# An antibody Fv against a Desulfobulbus biotin/lipoyl-containing protein

Target, a biotin/lipoyl-containing protein from Desulfobulbus: MNAISRYKVTVDGITYHVQVEDETGEVSEVRRSDQPAAEGGASGKTVEVRTHLPGNIYEVLCAEGDRVKKGETVVILEAMKMESPIYATEDGVVKSVEVSKGQTVTAGQVLVTLG

Starting Fv: VH: QVQLQESGPGLVKPSETLSLTCTVSGGSISRRILYWGWIRQPPGKGLEWIGSIDYSGSANYNPSLKSRVTISVDTSKNQFSLKMNSMTAADTAVYYCARAIVIGYEGDIRGSSEFFEYWGQGTLVTVSS VL: QSALTQPPSVSGAPGQRVAISCTGSSAKIAEDGFFHWYQQLPRTAPKLLIYGRRLRHSGVPDRFSGSQSGTSASLVITGLQPEDEADYFCQSFDYSLGAEVFGTGTKVTVL

This is the structural model for those sequences.
Amino acid sequence: MNAISRYKVTVDGITYHVQVEDETGEVSEVRRSDQPAAEGGASGKTVEVRTHLPGNIYEVLCAEGDRVKKGETVVILEAMKMESPIYATEDGVVKSVEVSKGQTVTAGQVLVTLG
Amino acid sequence: QVQLQESGPGLVKPSETLSLTCTVSGGSISRRILYWGWIRQPPGKGLEWIGSIDYSGSANYNPSLKSRVTISVDTSKNQFSLKMNSMTAADTAVYYCARAIVIGYEGDIRGSSEFFEYWGQGTLVTVSS
Amino acid sequence: QSALTQPPSVSGAPGQRVAISCTGSSAKIAEDGFFHWYQQLPRTAPKLLIYGRRLRHSGVPDRFSGSQSGTSASLVITGLQPEDEADYFCQSFDYSLGAEVFGTGTKVTVL
Repeated sequence: MNAISRYKVTVDGITYHVQVEDETGEVSEVRRSDQPAAEGGASGKTVEVRTHLPGNIYEVLCAEGDRVKKGETVVILEAMKMESPIYATEDGVVKSVEVSKGQTVTAGQVLVTLG
Repeated sequence: QVQLQESGPGLVKPSETLSLTCTVSGGSISRRILYWGWIRQPPGKGLEWIGSIDYSGSANYNPSLKSRVTISVDTSKNQFSLKMNSMTAADTAVYYCARAIVIGYEGDIRGSSEFFEYWGQGTLVTVSS
Repeated sequence: QSALTQPPSVSGAPGQRVAISCTGSSAKIAEDGFFHWYQQLPRTAPKLLIYGRRLRHSGVPDRFSGSQSGTSASLVITGLQPEDEADYFCQSFDYSLGAEVFGTGTKVTVL
């Protein structure tokens, strides 16, 4: 029914797969590439682990300096009276924890950054 | 603040069934991410996990005890309970209930574990004739 | 034989540093698994100190710290105080059994 356009967008050395619904122009999906665009030398790339939903931070399960693996739980979010684990999207070292237990967050908000 | 309180008899005769209830206050037992555990400690000894249950009634048990243990949840009373059949003197212990959260990996249980965030005060259960 | 082994006791003078090891085997504890730590004061219930690899539970002083490497973990207490005299237990998941398991326990004595 609705036509979908897909793009690759690179911002600051990080490549995203973006899905846009042609009829509305609304972005329906943003997904990081598994292979961010490489650059020479140490780039200091940052991976942002974001929430898709507004809610409250029920628990923080990682700390700055932790080496985490893809799929590891980093935050538990309470959204619409349902608790959901938020997982690391890539392997990396936690550069920052942007949220605290009890904090209210909005859709798309960064929870944890990985380097 | 969530609080947990164990209740039940402090004395059980050999071969009979232990029945304990944990009453949860200051929070709802019907939270999908939470687990509700029973842990015991024989006097002067270490801690042994008995099992844990989620709000839906799905339970996991220590295999060493599984054949004689049942954990259940009553969401309408904000309680969960432990039944342990065929009690012997070796089962004399302080019994704790606890609230747990799982930390781990999506779809992989080998590297995941529960951590027990809040504990009840414990209740001593003595098995004696 | 326990899946998680701790020294039976450690001691230190006030102000000193003590460390408590928790040793697991790769046959039972996942290499990327998690260790949690509990303090048990005499005649009381255990209290969570450290969860995950090194997160401090609410109200735990920063003189308590946790670390882990492979299938082993360590709890460090710096600035040891008399109220730290207690039993300490580590805990993780034994995947060979499919059970949560506690370490053998360590008594900390403050001299």

The site spanned the target's strands and loops from Tyr58 to Tyr87, together with Lys101. It combined apolar side chains, such as Leu61 and Ile76, with acids, including Glu59, Asp66, Glu72 and Glu83. All structures and binding effects described here were computed, not measured.

Binder residues are marked VH or VL and numbered sequentially along each chain; unmarked residues belong to the target. Each mutant was built on the best design so far, called the baseline.

## CDR-H3 and its surroundings

The binder with VH Y105I was predicted to outbind the starting design. VH Tyr105 had rested against Gly71 and Glu72, hydrogen-bonding to the latter. Isoleucine gave up that bond but kept the packing and extended it to Lys69. Elsewhere, VL Arg53 and VL Arg54 gained packing, while VH Arg32, VH Ile33 and VH Glu106 lost contacts. A compact apolar side chain may have suited this loop better, although the wider adjustments blurred the cause. The mutant became the baseline.

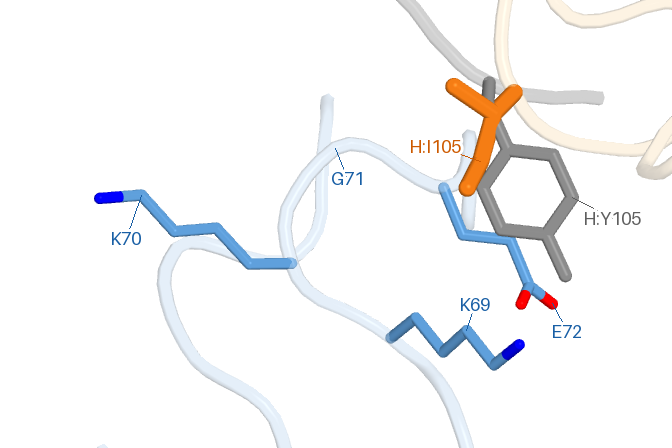
VH Y105I beside Lys69, Lys70, Gly71 and Glu72, with the old side chain gray, the new one orange and target residues blue. These views use one predicted model apiece and draw its polar contacts as dashes; the text goes by what most predictions agree on, which may be fewer bonds.

With VH E117W and VL F34H together, modelled engagement of the target persisted essentially unchanged. VH Glu117 had formed a salt bridge with Lys101 but lay close to the like charge of Glu59. Tryptophan shed both interactions and only grazed Tyr58. In CDR-L1, VL His34 hydrogen-bonded to Glu72, where phenylalanine had packed, and VH Ile33 lost touch with Tyr58. Gains and losses may have cancelled, and neither change was kept.

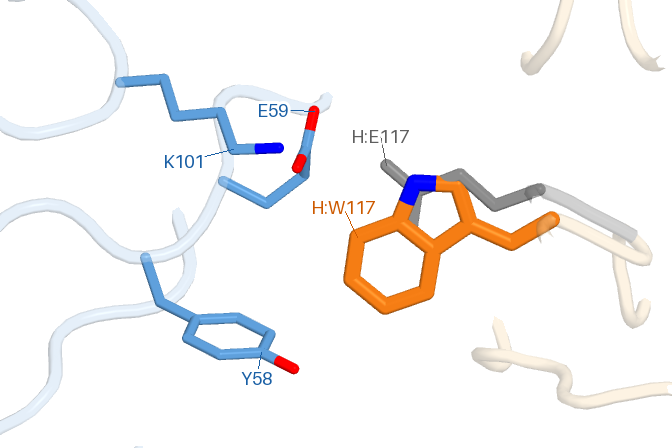
VH E117W with target residues Tyr58, Glu59 and Lys101.

The predicted grip of the VH I109T and VH G111E mutant tightened. VH position 109 made no steady contact as either residue. At VH position 111, glutamate reached where glycine could not, lying against Lys69 and forming a salt bridge with it. VL Arg53 also gained a salt bridge to Asp66. The Lys69 contact offered a plausible explanation, but the changes were not separated. Both entered the baseline.

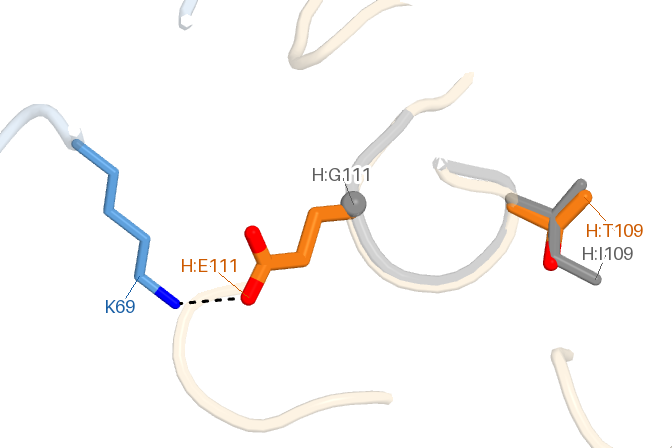
VH G111E and VH I109T, shown with target Lys69.

Computed affinity after VH I33V stood level with that of the baseline. This CDR-H1 isoleucine had packed against Tyr58, Ile76 and Glu83. Valine, shorter by one carbon, held Ile76 and Glu83 but no longer reached Tyr58, suggesting that this particular contact contributed little. Isoleucine was retained.

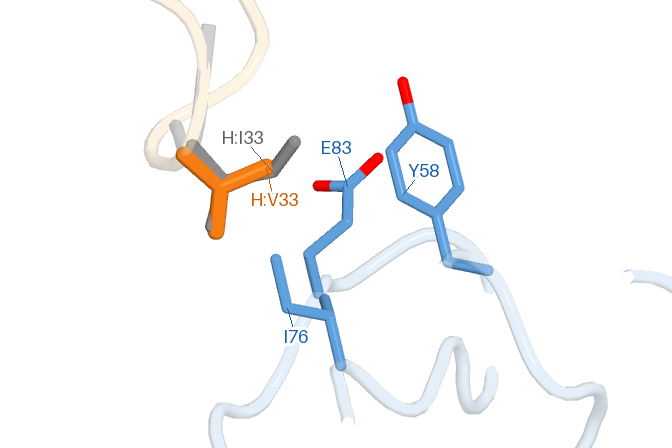
VH I33V with target residues Tyr58, Ile76 and Glu83.

For VH R110S with VH E117Q, the prediction was that binding improved. Neither arginine nor serine at VH position 110 touched the target steadily. VH Gln117 surrendered the salt bridge to Lys101, but replaced the repulsion from Glu59 with a hydrogen bond, which an amide can donate and a carboxylate cannot. Tryptophan had also removed the charge, without net benefit, so the new bond may have mattered. Each substitution came with a partner change, however, leaving the credit uncertain. Both VH R110S and VH E117Q were carried forward.

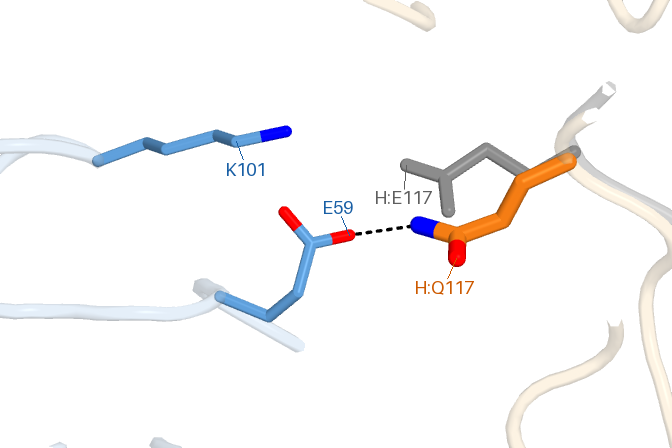
VH E117Q with target residues Glu59 and Lys101.

## The polar contacts around the site

Once VH E106V and VL Y51W were made, the binder was expected to grip far more loosely than the baseline. VH Glu106 had hydrogen-bonded to Tyr87, and the framework residue VL Tyr51 to the backbone of Val60. Both bonds gave way to packing, valine against Tyr87 and tryptophan against Glu59 and Leu61. VH Gln117 also lost its bond to Glu59, and VH Phe115 and VH Glu111 lost their packing on Leu61 and Lys69, respectively. The bulky indole may have displaced its neighbours, though the valine could share the blame. The pair was discarded.

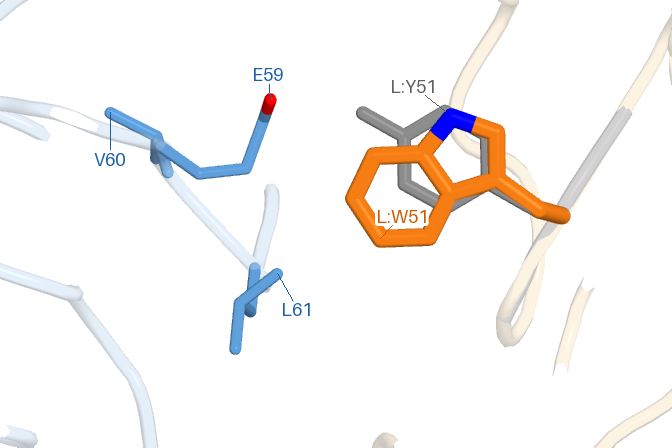
VL Y51W near Glu59, Val60 and Leu61, with the old binder superposed on the new pose.

The binder with VH R31G and VH R32S underperformed the baseline by a wide predicted margin. VH Arg31 had packed against Glu83, formed a salt bridge with it and hydrogen-bonded to the backbone of Lys81. Glycine left only a faint touch on Glu83. VH Arg32 had hardly met the target, and serine there gained a bond to the Glu83 backbone. VH Glu111 lost its packing on Lys69. Removal of VH Arg31 seemed the likelier cause, and both arginines stayed.

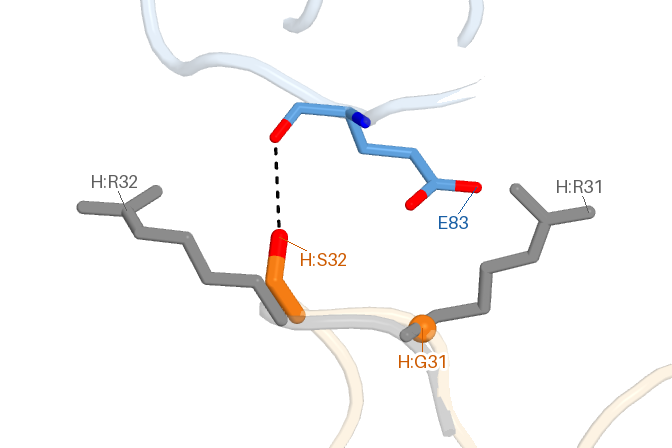
VH R31G and VH R32S beside Glu83, with the old binder superposed on the new pose.

Modelled engagement by the VH R31N and VH I101H mutant waned sharply. VH Asn31 still packed against Glu83 and hydrogen-bonded to it, but lacked the charge for a salt bridge and made no bond to Lys81. VH His101 packed on Tyr58, which isoleucine had only brushed. The pose shifted, and packing on Ala63, Asp66 and Lys69 was lost. Both mutants at VH position 31 thus suggested a need for a long, positive side chain, though neither isolated it. The baseline stood.

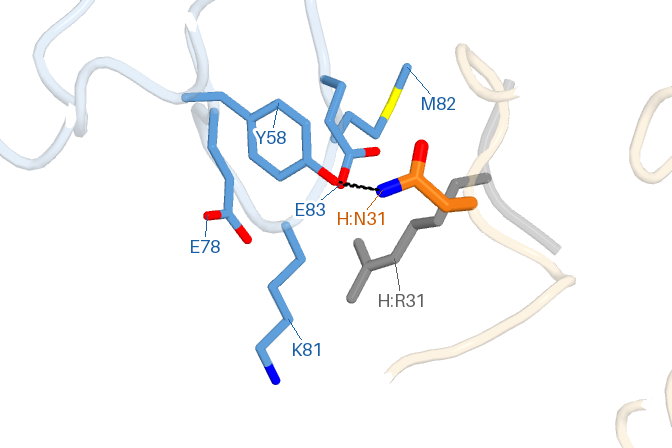
VH R31N with target residues Tyr58, Glu78, Lys81, Met82 and Glu83.

The computed grip of the VH E111M mutant neither tightened nor loosened. Methionine kept the packing on Lys69 without the salt bridge. Lysine has a long hydrocarbon stem, and lying along it was apparently enough, so the earlier gain need not have come from charge pairing. Glutamate remained.

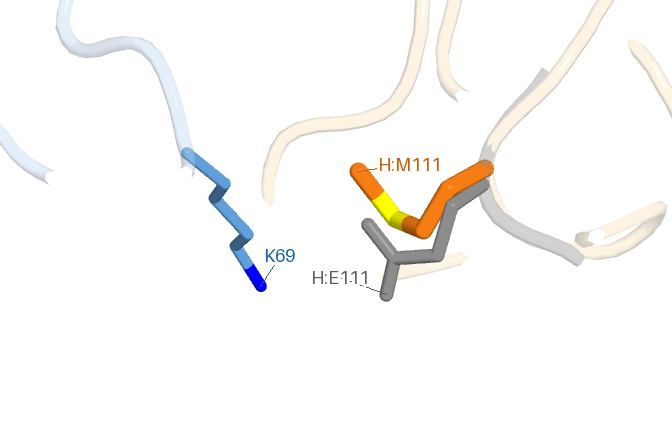
VH E111M beside target Lys69.

## The Leu61 patch and CDR-L2

Predicted affinity after VH I103L stood below that of the baseline. Both isomers packed against Leu61, so the contacts did not explain the drop. Isoleucine branches closer to the backbone and may have fitted more closely or steadied CDR-H3. It was kept.

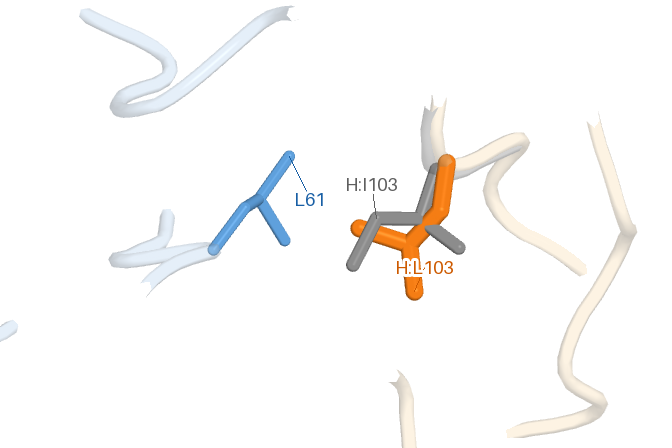
VH I103L against Leu61, with the old binder superposed on the new pose.

For VL S58A, modelled binding held steady. This CDR-L2 serine had only skimmed Lys101, and alanine made no lasting contact. The hydroxyl appeared dispensable, and the change was not adopted.

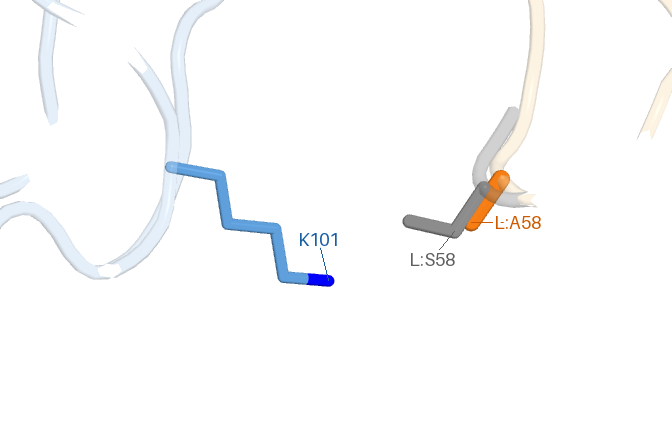
VL S58A with target Lys101.

Once VL R54H was made, the binder was predicted to hold the target far more loosely. VL Arg54 had lain against Ala63 and formed a salt bridge with Asp66. Histidine, shorter and mostly uncharged, offered only a hydrogen bond to Asp66. As a lone change, this was direct evidence for the arginine, probably reflecting both its reach and its charge. Arginine stayed.

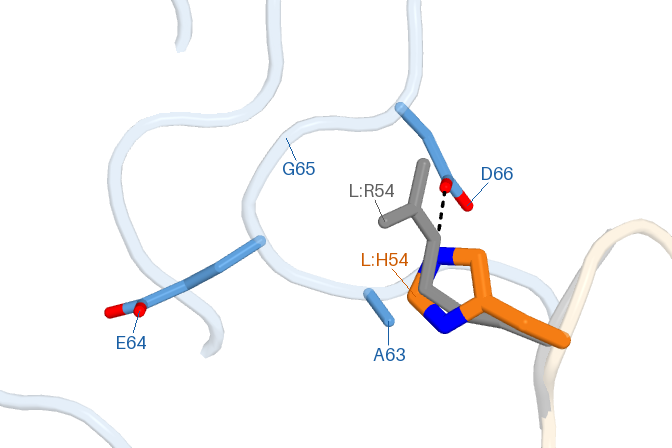
VL R54H with target residues Ala63, Glu64, Gly65 and Asp66.

The binder with VH V102I and VL L55F fell far short of the baseline in predicted binding. VH Val102 had sat at the edge of Leu61, while VL Leu55 packed across Leu61, Cys62 and Ala63. The mutant could not be placed reliably, so its contacts were unknown. Both side chains had grown, and crowding around Leu61 was one possible cause. Neither was retained.

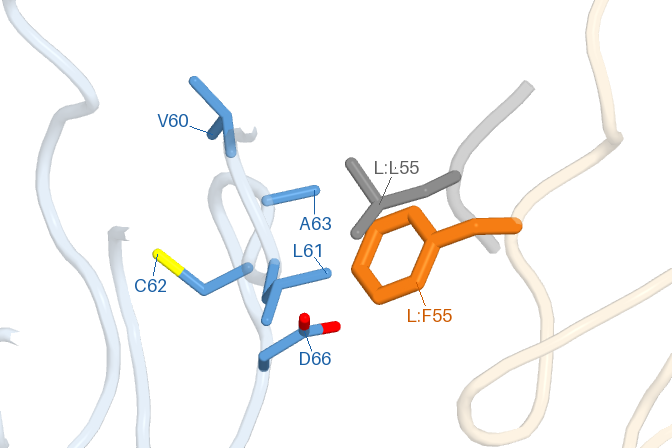
VL L55F with target residues Val60, Leu61, Cys62, Ala63 and Asp66.

Computed engagement weakened with VH I103N and VH F115L. Both original side chains had packed on Leu61. The polar asparagine scarcely reached it, and the smaller leucine made no steady contact. VL Tyr51 moved against Leu61 and VH Glu106 gained contacts with Gly71 and Tyr87, while contacts with Ala63, Arg67 and Lys69 were lost. Poorer apolar cover of Leu61 probably contributed, and the baseline was unchanged.

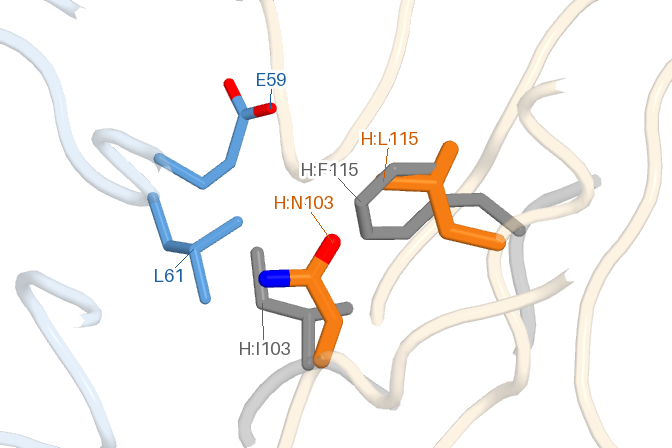
VH I103N and VH F115L with target residues Glu59 and Leu61.

The predicted grip of the VL R54P and VL S58K mutant loosened greatly, and no dependable pose emerged. Proline could not reproduce the arginine's salt bridge to Asp66 and would constrain the loop backbone. Lysine placed a positive charge at a position that had bordered Lys101. Given the histidine result, losing the arginine may have been sufficient. The pair was dropped.

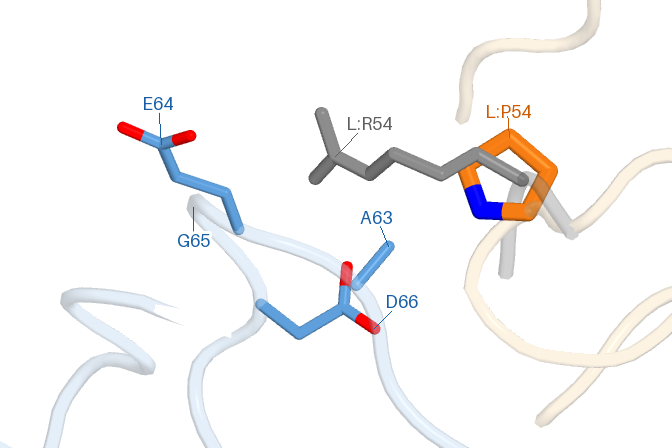
VL R54P with Ala63, Glu64, Gly65 and Asp66, the mutant superposed on the earlier design's pose.

Expected affinity after VH I33N and VL R54Y stood far below that of the baseline, again without a trustworthy pose. Asparagine put a polar group where isoleucine had packed on Tyr58, Ile76 and Glu83, and tyrosine removed the charge facing Asp66. Because every replacement of VL Arg54 fared poorly, the cost of VH Asn33 could not be judged. Neither change was kept.

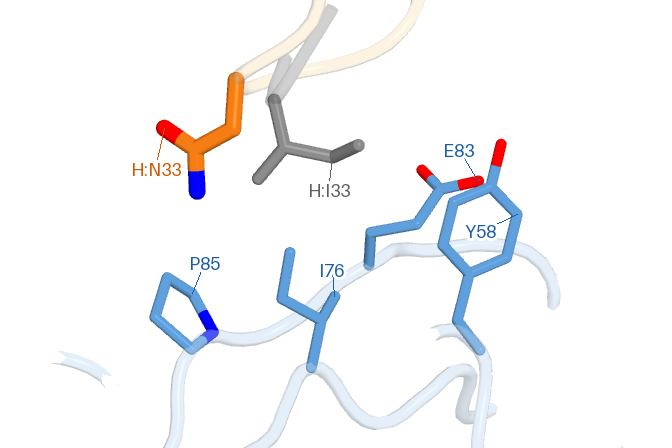
VH I33N with Tyr58, Ile76, Glu83 and Pro85, the mutant superposed on the earlier design's pose.

## What the target wants from a binder

The best design carried VH Y105I, I109T, R110S, G111E and E117Q, all in CDR-H3. It was predicted to bind far better than the start, with moderate confidence in the modelled interface.

Final Fv: VH: QVQLQESGPGLVKPSETLSLTCTVSGGSISRRILYWGWIRQPPGKGLEWIGSIDYSGSANYNPSLKSRVTISVDTSKNQFSLKMNSMTAADTAVYYCARAIVIGIEGDTSESSEFFQYWGQGTLVTVSS VL: QSALTQPPSVSGAPGQRVAISCTGSSAKIAEDGFFHWYQQLPRTAPKLLIYGRRLRHSGVPDRFSGSQSGTSASLVITGLQPEDEADYFCQSFDYSLGAEVFGTGTKVTVL

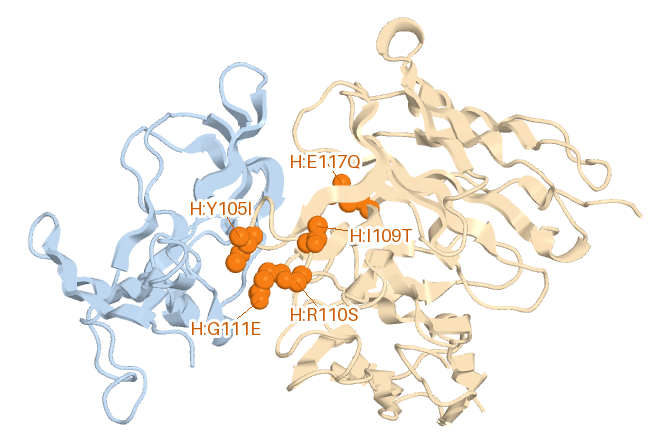
The final complex, with the target pale blue, the binder pale orange and side chains that differ from the start as orange spheres.

The predictions favored arginines facing the target's acids, most clearly VL Arg54 at Asp66 and probably VH Arg31 at Glu83. VL Arg53 also paired with Asp66 and Glu72 but was never varied. Around Leu61 they favored closely fitted apolar side chains: VH Ile103 and, on evidence from paired changes, VH Phe115 and VL Leu55.

Beside Glu72, isoleucine was preferred to tyrosine at VH position 105. VH position 111 accepted glutamate or methionine, both long enough to lie along Lys69, and VH position 33 accepted isoleucine or valine against Ile76. The best design also had neutral VH Gln117 bonded to Glu59, and kept the hydrogen bonds from VL Tyr51 to Val60 and VH Glu106 to Tyr87.

The predictions argued against replacing VL Arg54 or VH Arg31, against reshaping, enlarging or making polar the side chains around Leu61, and against trading the Val60 and Tyr87 hydrogen bonds together for apolar packing.